# Design review: a helical minibinder for a Chloroflexota FHA domain

The surface this binder covers on its target, an FHA domain-containing protein from Chloroflexota, is mostly loops. It presents two adjacent arginines, some acidic side chains, exposed backbone, and nonpolar patches formed by methionine and aromatic rings. The binder has 81 residues and meets this surface with two helices. All structures here are predictions, and each outcome comes from scoring a modelled interface, not from measurement.

Target sequence: MQPIEAKGQIVIQIVQQDAEDNPVLQLDSPGVEGYVIGRSDEGSSYQPDIDLTAHNAQSLGLSRRHAALVRYRGYVHVMDLGSMNGTFINGERLLPFDAYALKSGDQVSLANLLIRVLQEL

Starting binder: DALRREIHEQIDRLLDEFQDSFPPESRGSDPANRLAERRLQQYLARRAEAFLAERDRSVEELLAELRRALEEALEQARRRQ

The predicted pose of the binder on its target:
Amino acid sequence: MQPIEAKGQIVIQIVQQDAEDNPVLQLDSPGVEGYVIGRSDEGSSYQPDIDLTAHNAQSLGLSRRHAALVRYRGYVHVMDLGSMNGTFINGERLLPFDAYALKSGDQVSLANLLIRVLQEL
Amino acid sequence: DALRREIHEQIDRLLDEFQDSFPPESRGSDPANRLAERRLQQYLARRAEAFLAERDRSVEELLAELRRALEEALEQARRRQ
Repeated sequence: MQPIEAKGQIVIQIVQQDAEDNPVLQLDSPGVEGYVIGRSDEGSSYQPDIDLTAHNAQSLGLSRRHAALVRYRGYVHVMDLGSMNGTFINGERLLPFDAYALKSGDQVSLANLLIRVLQEL
Repeated sequence: DALRREIHEQIDRLLDEFQDSFPPESRGSDPANRLAERRLQQYLARRAEAFLAERDRSVEELLAELRRALEEALEQARRRQ
């Protein structure tokens, strides 16, 4: 499994059990400040960079500021931002605010919401 | 538990206050402000987790500490201007 380089574009695939096709988001690879992944709430003006509200994020347990995708040493990493229900790579819980390198094919769980991060060529 | 959930809600409110203290055109797009918010978030989360592990003081005392951290972060952000 190859690490995902922080260059060009990445694809975020939202894994849904009952969907005909999994939704995808295509973005430039993250910078050092990165993309915050989470949800919005009707009672707040806050909106994360990658807003998963439309994908049942609240019912699946996502925090508003749940995780971040960041560039670190040329590669894409995921960092849990002290989320209520945790962030997991392939079932292993991440320590908050530590950066973990993503490899092609890794399955990332934000609470109970699953995503995959893929590199575009 | 319900206490942990309430503290996380309060942390989100403090972070919203931090962002809302800046003009709309600089919210979320200024790299220095994004970094400052990330550092504040990390600090608040660590203080909350320490409180939940020890529970050696009141929730009111914790929230007062978190608010002081917000105020210090805002003061530092203004000095950058």

At the start, binder helix 1 rests R4 and H8 against target M84, and pairs its acidic E9, D12 and D16 with the target's R64–R65 pair. Binder helix 2 sends E37 to target R65, R34 and R38 to the loop around target E33, and Q41 and Q42 to target F97. Each trial mutates the baseline, meaning the best binder so far.

## Trial 1: A48R

Binder A48, on helix 2, has no lasting contact with the target. With arginine in its place, the design is far inferior by the score and has no reliable docked position. A long, charged side chain may be hard to accommodate where a methyl group sat, though no lost contact of A48 explains the result.

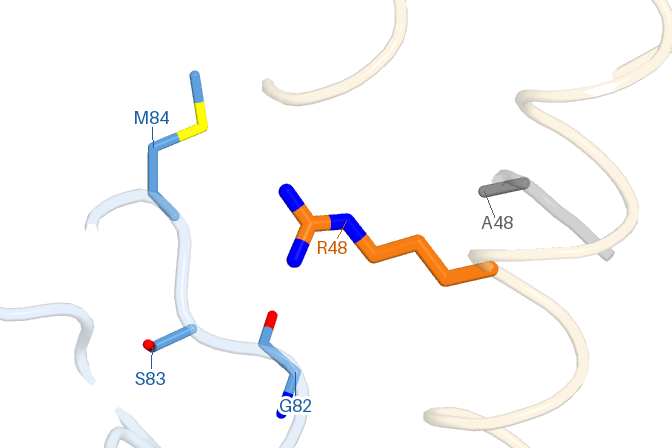
A48R is overlaid on the earlier design's pose near target G82, S83 and M84, with the old side chain gray, the new one orange and target residues blue. Only one of the repeated predictions is pictured each time, with dashes for its possible hydrogen bonds; the description keeps to bonds found in a majority of the models.

## Trial 2: Q42R/R46Q

On binder helix 2, Q42 lies against target F97, while R46 makes no consistent contact. The double mutant is superior by the score and becomes the baseline. R42 keeps the packing and adds a hydrogen bond to the backbone of target F97, and Q46 stays out of the interface. The longer reach at 42 may help, as may removing the charge at 46, but this trial cannot separate them.

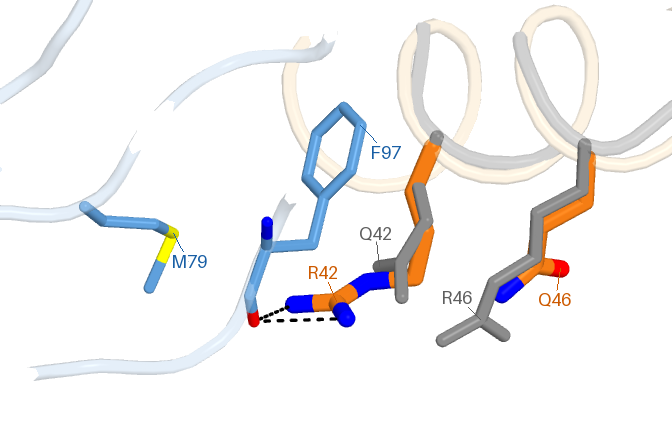
Q42R/R46Q is shown with target M79 and F97.

## Trial 3: L15Y

Binder L15, on helix 1, leans on target R65. By the score, tyrosine here is far inferior, and the binder can no longer be placed with confidence. Leucine can cover the nonpolar stem of an arginine while leaving its charged tip to acidic partners. A larger, rigid ring probably crowds that arrangement.

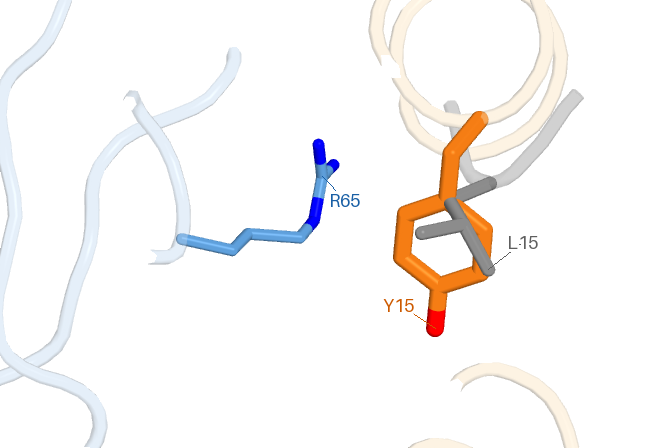
L15Y appears beside target R65.

## Trial 4: E9Y/R42Y

Binder E9, on helix 1, forms a salt bridge with target R64, and binder R42 both packs and hydrogen-bonds with target F97. The two tyrosines give a design that is inferior by the score.

Y9 finds no steady partner, and Y42 retains only the packing. Elsewhere, binder H8 gains a hydrogen bond to the backbone of target G82, and binder Q41 settles against target L81. These gains apparently fail to offset the losses, though neither mutation can be singled out.

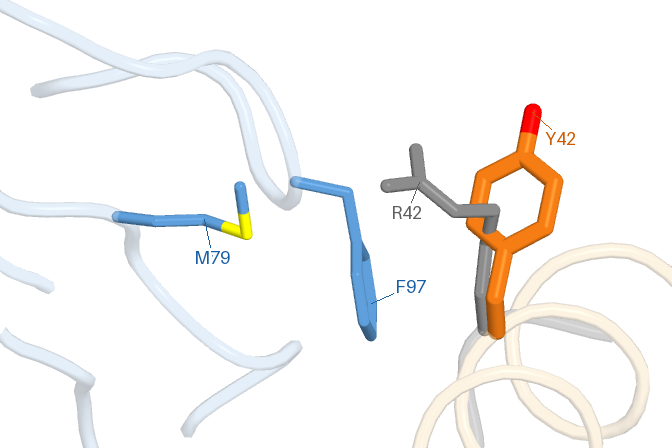
The R42Y mutation is drawn with target M79 and F97.

## Trial 5: D12E/R38E

Binder D12, on helix 1, lies against target R64 and forms salt bridges with both R64 and R65. On helix 2, binder R38 hydrogen-bonds to the backbone of target E33. This pair of mutations is inferior by the score.

E12 still touches R64 but bridges only to R65, while E38 loses the backbone bond and merely grazes target M79. The longer acid may fit less well between the arginines, and a negative charge at 38 may be unwelcome near target E33.

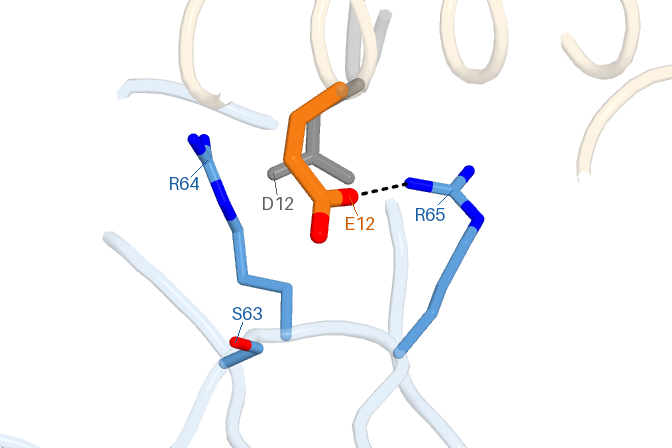
D12E is shown among target S63, R64 and R65.

## Trial 6: L15I/Q41L

Binder L15 and Q41 both touch target R65. Q41, on helix 2, also contacts target F97 and hydrogen-bonds to the backbone of target L81. The score rates the variant inferior to the baseline.

I15 still meets R65, and L41 nestles against R65, L81 and F97, but its side chain cannot hydrogen-bond. Binder Q19 gains a bond to target R65, while binder D16 loses its bond to target S44. The missing amide at 41 is a plausible cost, although isoleucine's poorer fit to a helix could also contribute.

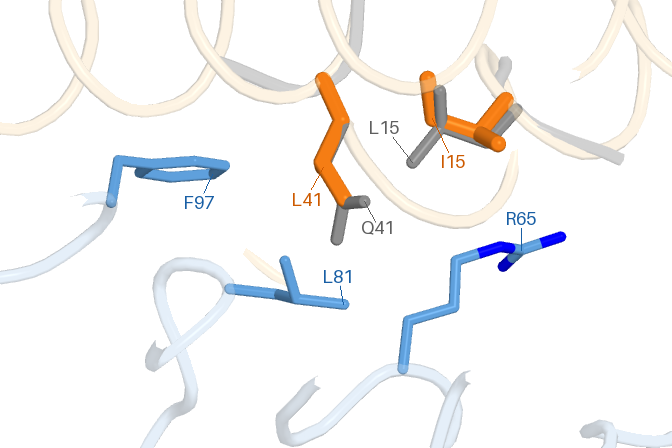
L15I/Q41L is pictured with target R65, L81 and F97.

## Trial 7: R42L/A45L

Binder R42 and A45, a turn apart on helix 2, both rest on target F97, and R42 also bonds to its backbone. Leucine at both sites is far inferior by the score, and the prediction yields no dependable complex. One possibility is that the extra bulk at 45 holds the helix away from the target, but that mutation is not tested alone.

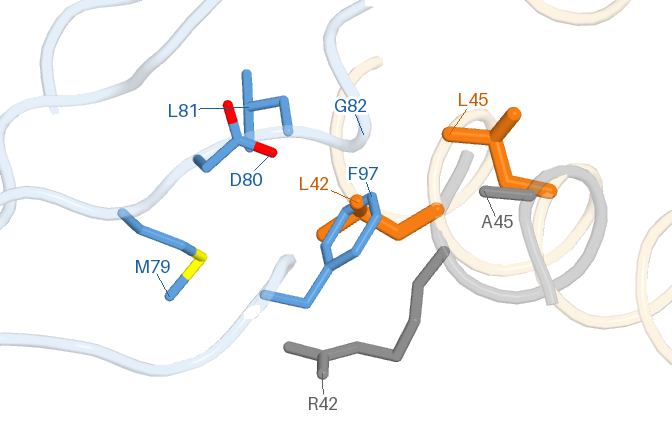
R42L/A45L is superimposed on the earlier design's pose, with target M79, L81, G82 and F97.

## Trial 8: D16A/D20N

On binder helix 1, D16 hydrogen-bonds to target S44 and forms a salt bridge with target R65, whereas D20 only brushes target S45. Neutralizing both leaves the design far inferior by the score, with its placement uncertain. Alanine can make neither of D16's polar interactions, so it is the likelier cause, but the charge lost at 20 may matter too.

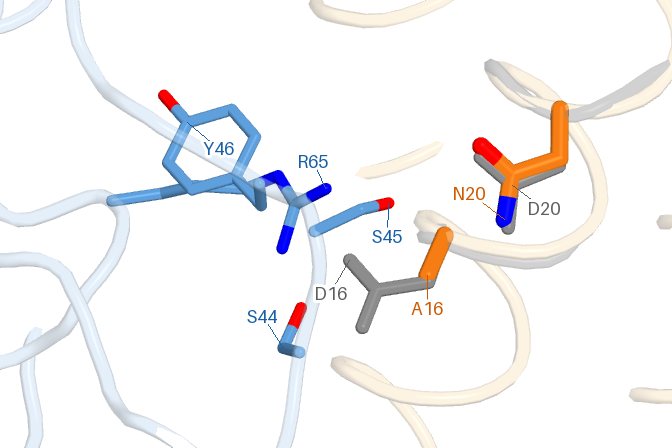
D16A/D20N is laid over the earlier design's pose beside target S44, S45, Y46 and R65.

## Trial 9: D1I/R42Y

Binder D1, in the loop at the start of the chain, makes glancing contact with target M84. Binder R42 has its packing and backbone bond with target F97. The combination proves far inferior by the score, and no convincing docking emerges.

R42Y also appears in trial 4, where the complex holds together in the model, so tyrosine at 42 does not always prevent docking. The contacts do not explain the larger drop here.

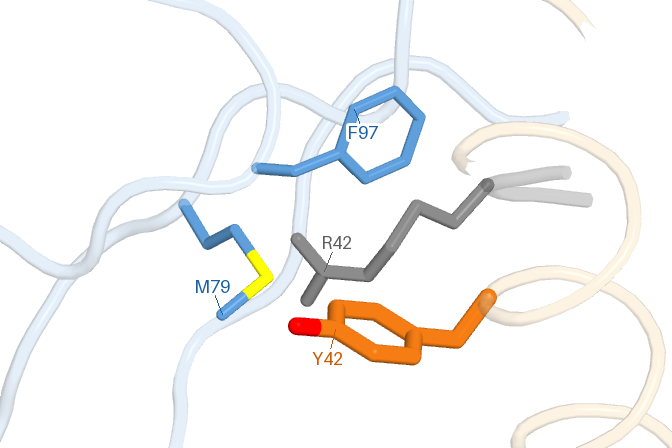
R42Y is seen next to target M79 and F97.

## Trial 10: D12T/R34I

Binder D12 pairs with target R64 and R65. Binder R34, on helix 2, touches target E33, hydrogen-bonds to the backbone of target G34 and forms a salt bridge with target D49. By the score, the mutant is far inferior, and its position on the target is unresolved. Neither new side chain is charged, so the probable cause is the loss of salt bridges on both helices, in unknown shares.

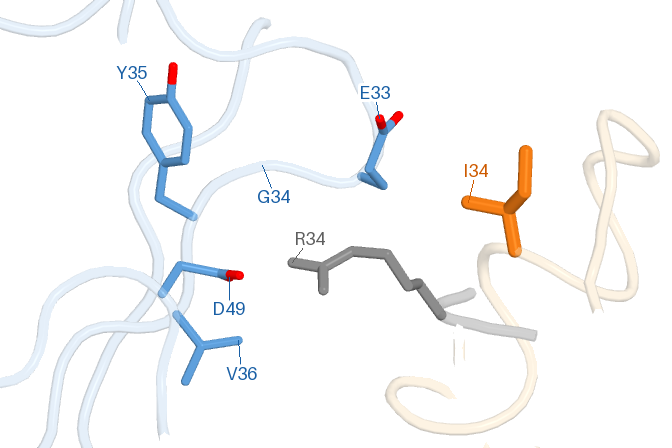
R34I is mapped onto the earlier design's pose, with target E33, G34, Y35, V36 and D49.

## Trial 11: L35Y

Binder L35, on helix 2, sits against target E33. The tyrosine variant is about level with the baseline by the score and is not carried forward. Y35 has no persistent target contact, which suggests that leucine's packing here contributes little.

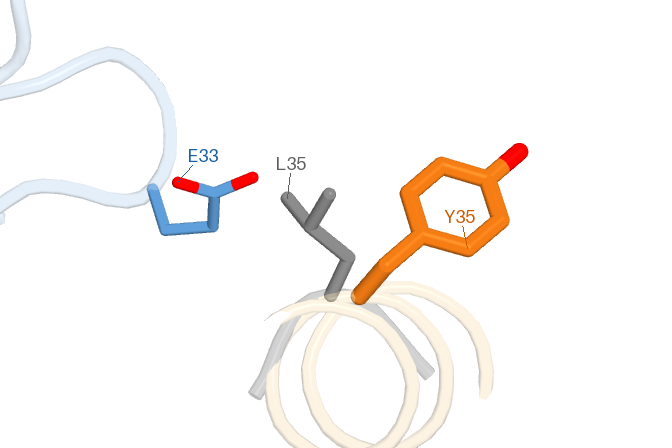
L35Y is displayed with target E33.

## Trial 12: R42E

This mutation reverses the charge of binder R42, which lies on target F97 and bonds to its backbone. The score is essentially unchanged, and the baseline keeps arginine.

E42 loses the hydrogen bond but still packs against F97, presumably through its methylene groups. Neither that bond nor a positive charge seems necessary here, which cautions against crediting either for the gain in trial 2.

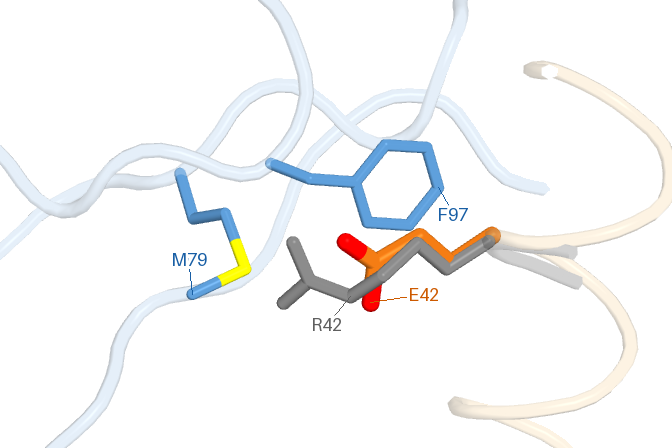
R42E is shown alongside target M79 and F97.

## Trial 13: Q41L/R42L

Binder Q41 touches target R65 and F97 and bonds to the backbone of target L81. Its neighbor R42 packs and bonds with F97. The double leucine is far inferior by the score and cannot be docked with any certainty.

Neither new side chain can bond to the target backbone. Since R42E gives up its bond at little cost, suspicion falls on 41. However, the Q41L variant in trial 6 still docks, so leucine at 42 may add a penalty of its own.

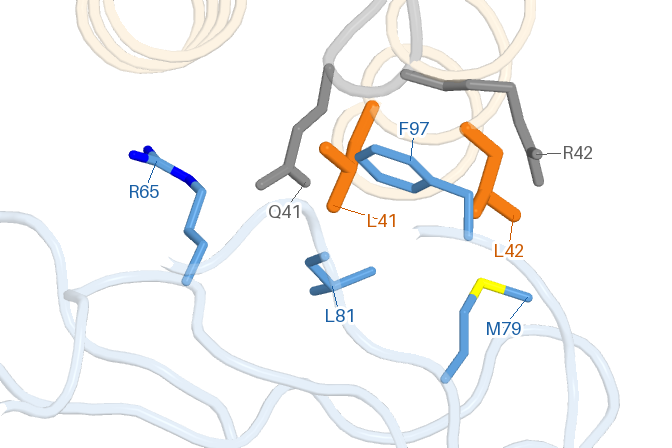
Q41L/R42L appears with target R65, M79, L81 and F97.

## Trial 14: D20E

Binder D20, on helix 1, has only marginal contact with target S45. Lengthened by a methylene group, it gives a design that is superior by the score, and D20E joins Q42R/R46Q in the baseline.

E20 still only skims S45. The contact changes are on the other helix, where binder R34 gains a salt bridge with target E33 and releases target G34 and D49. Glutamate favors helices more than aspartate does and may steady helix 1, but the local contacts do not account for the gain.

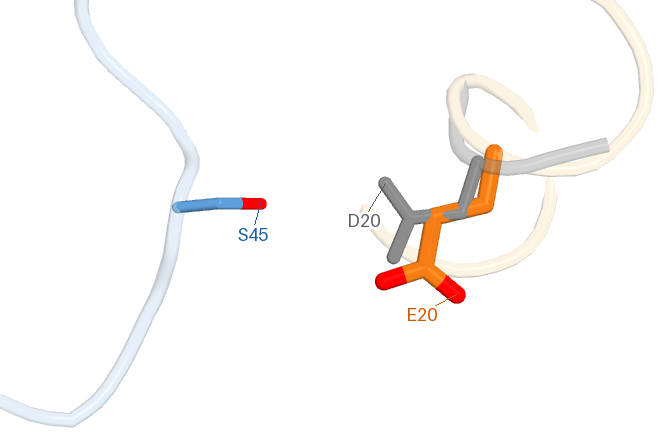
D20E is drawn beside target S45.

## Trial 15: Q41D

In the new baseline, binder Q41 fits against target R65, L81 and F97 and bonds to the L81 backbone. Aspartate is far inferior by the score, leaving no trustworthy model of the complex. Although an acid might be expected to suit nearby R65, aspartate is shorter and lacks the amide's hydrogen-bond donor, so it probably sacrifices both packing and the backbone bond.

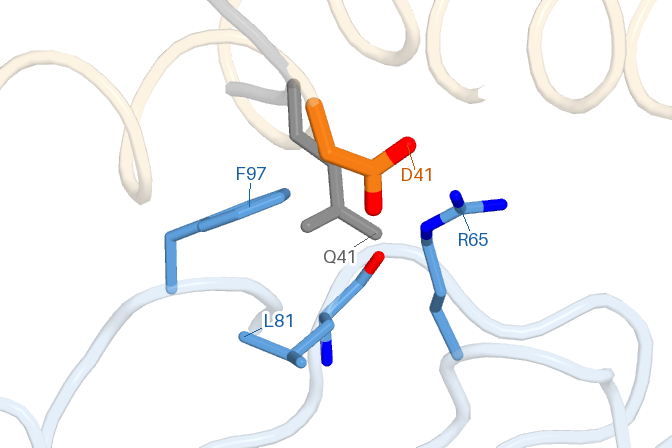
Q41D is overlaid on the earlier design's pose among target R65, L81 and F97.

## Trial 16: Q41Y

Tyrosine replaces the same binder glutamine, which is bonded to target L81 and flanked by target R65 and F97. The score marks this variant as far inferior, and the binder finds no well-defined position. The ring is probably too bulky for the space, and its hydroxyl is unlikely to land where the amide does.

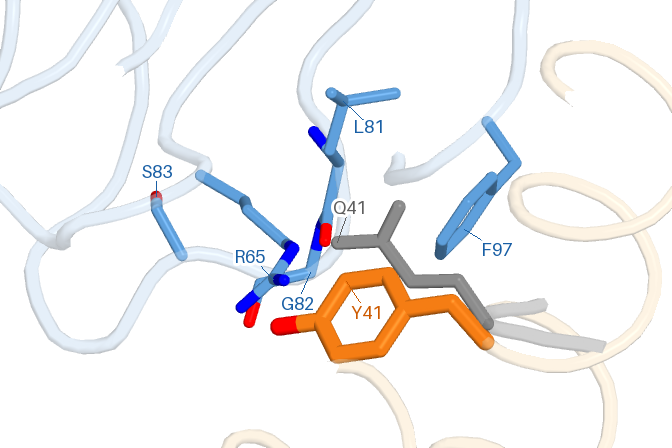
Q41Y is placed on the earlier design's pose with target R65, L81, G82, S83 and F97.

## The resulting design: D20E/Q42R/R46Q

The best design is the baseline from trial 14. It is far superior to the starting binder by the score, and its interface is predicted with confidence.

Final binder: DALRREIHEQIDRLLDEFQESFPPESRGSDPANRLAERRLQRYLAQRAEAFLAERDRSVEELLAELRRALEEALEQARRRQ

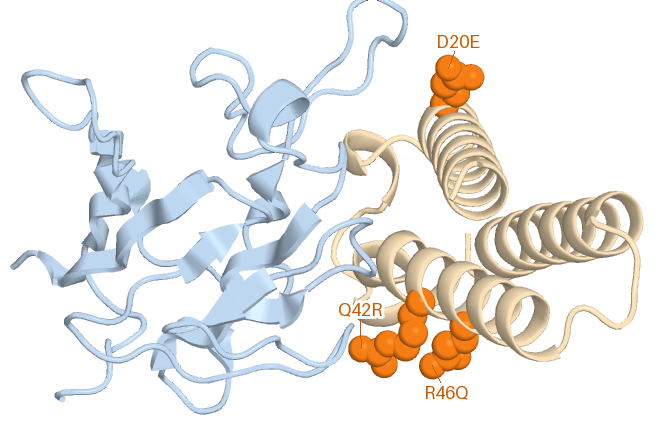
The whole final complex is shown with the target pale blue, the binder pale orange and the side chains that differ from the start as orange spheres.

## What this target wants from a binder

The predictions favor an acidic cluster around target R65, formed by binder D12, D16 and E37, with a compact aliphatic residue such as leucine at 15. At binder position 41 they favor glutamine, which combines packing against target R65, L81 and F97 with a bond to the L81 backbone. Every variant that alters 12, 15, 16 or 41 is inferior by the score, though only L15Y, Q41D and Q41Y isolate a position, and E37 is untested.

Around that center, the favored design directs binder R34 and R38 at target E33 and keeps alanine at 45 and 48. Binder R4 and H8 cover target M84, and binder Q19 meets target Y46, but none of them is varied. Glutamate is preferred to aspartate at binder position 20. Position 42 accepts arginine or glutamate against target F97, and position 35 tolerates tyrosine.

The predictions argue against aromatic rings at binder positions 15 and 41, a short acid at 41 and arginine at 48. On the weaker evidence of paired mutations, they also discourage neutralizing the acids that face target R65, replacing the arginines that face target E33, and adding large hydrophobic side chains at 42 or 45.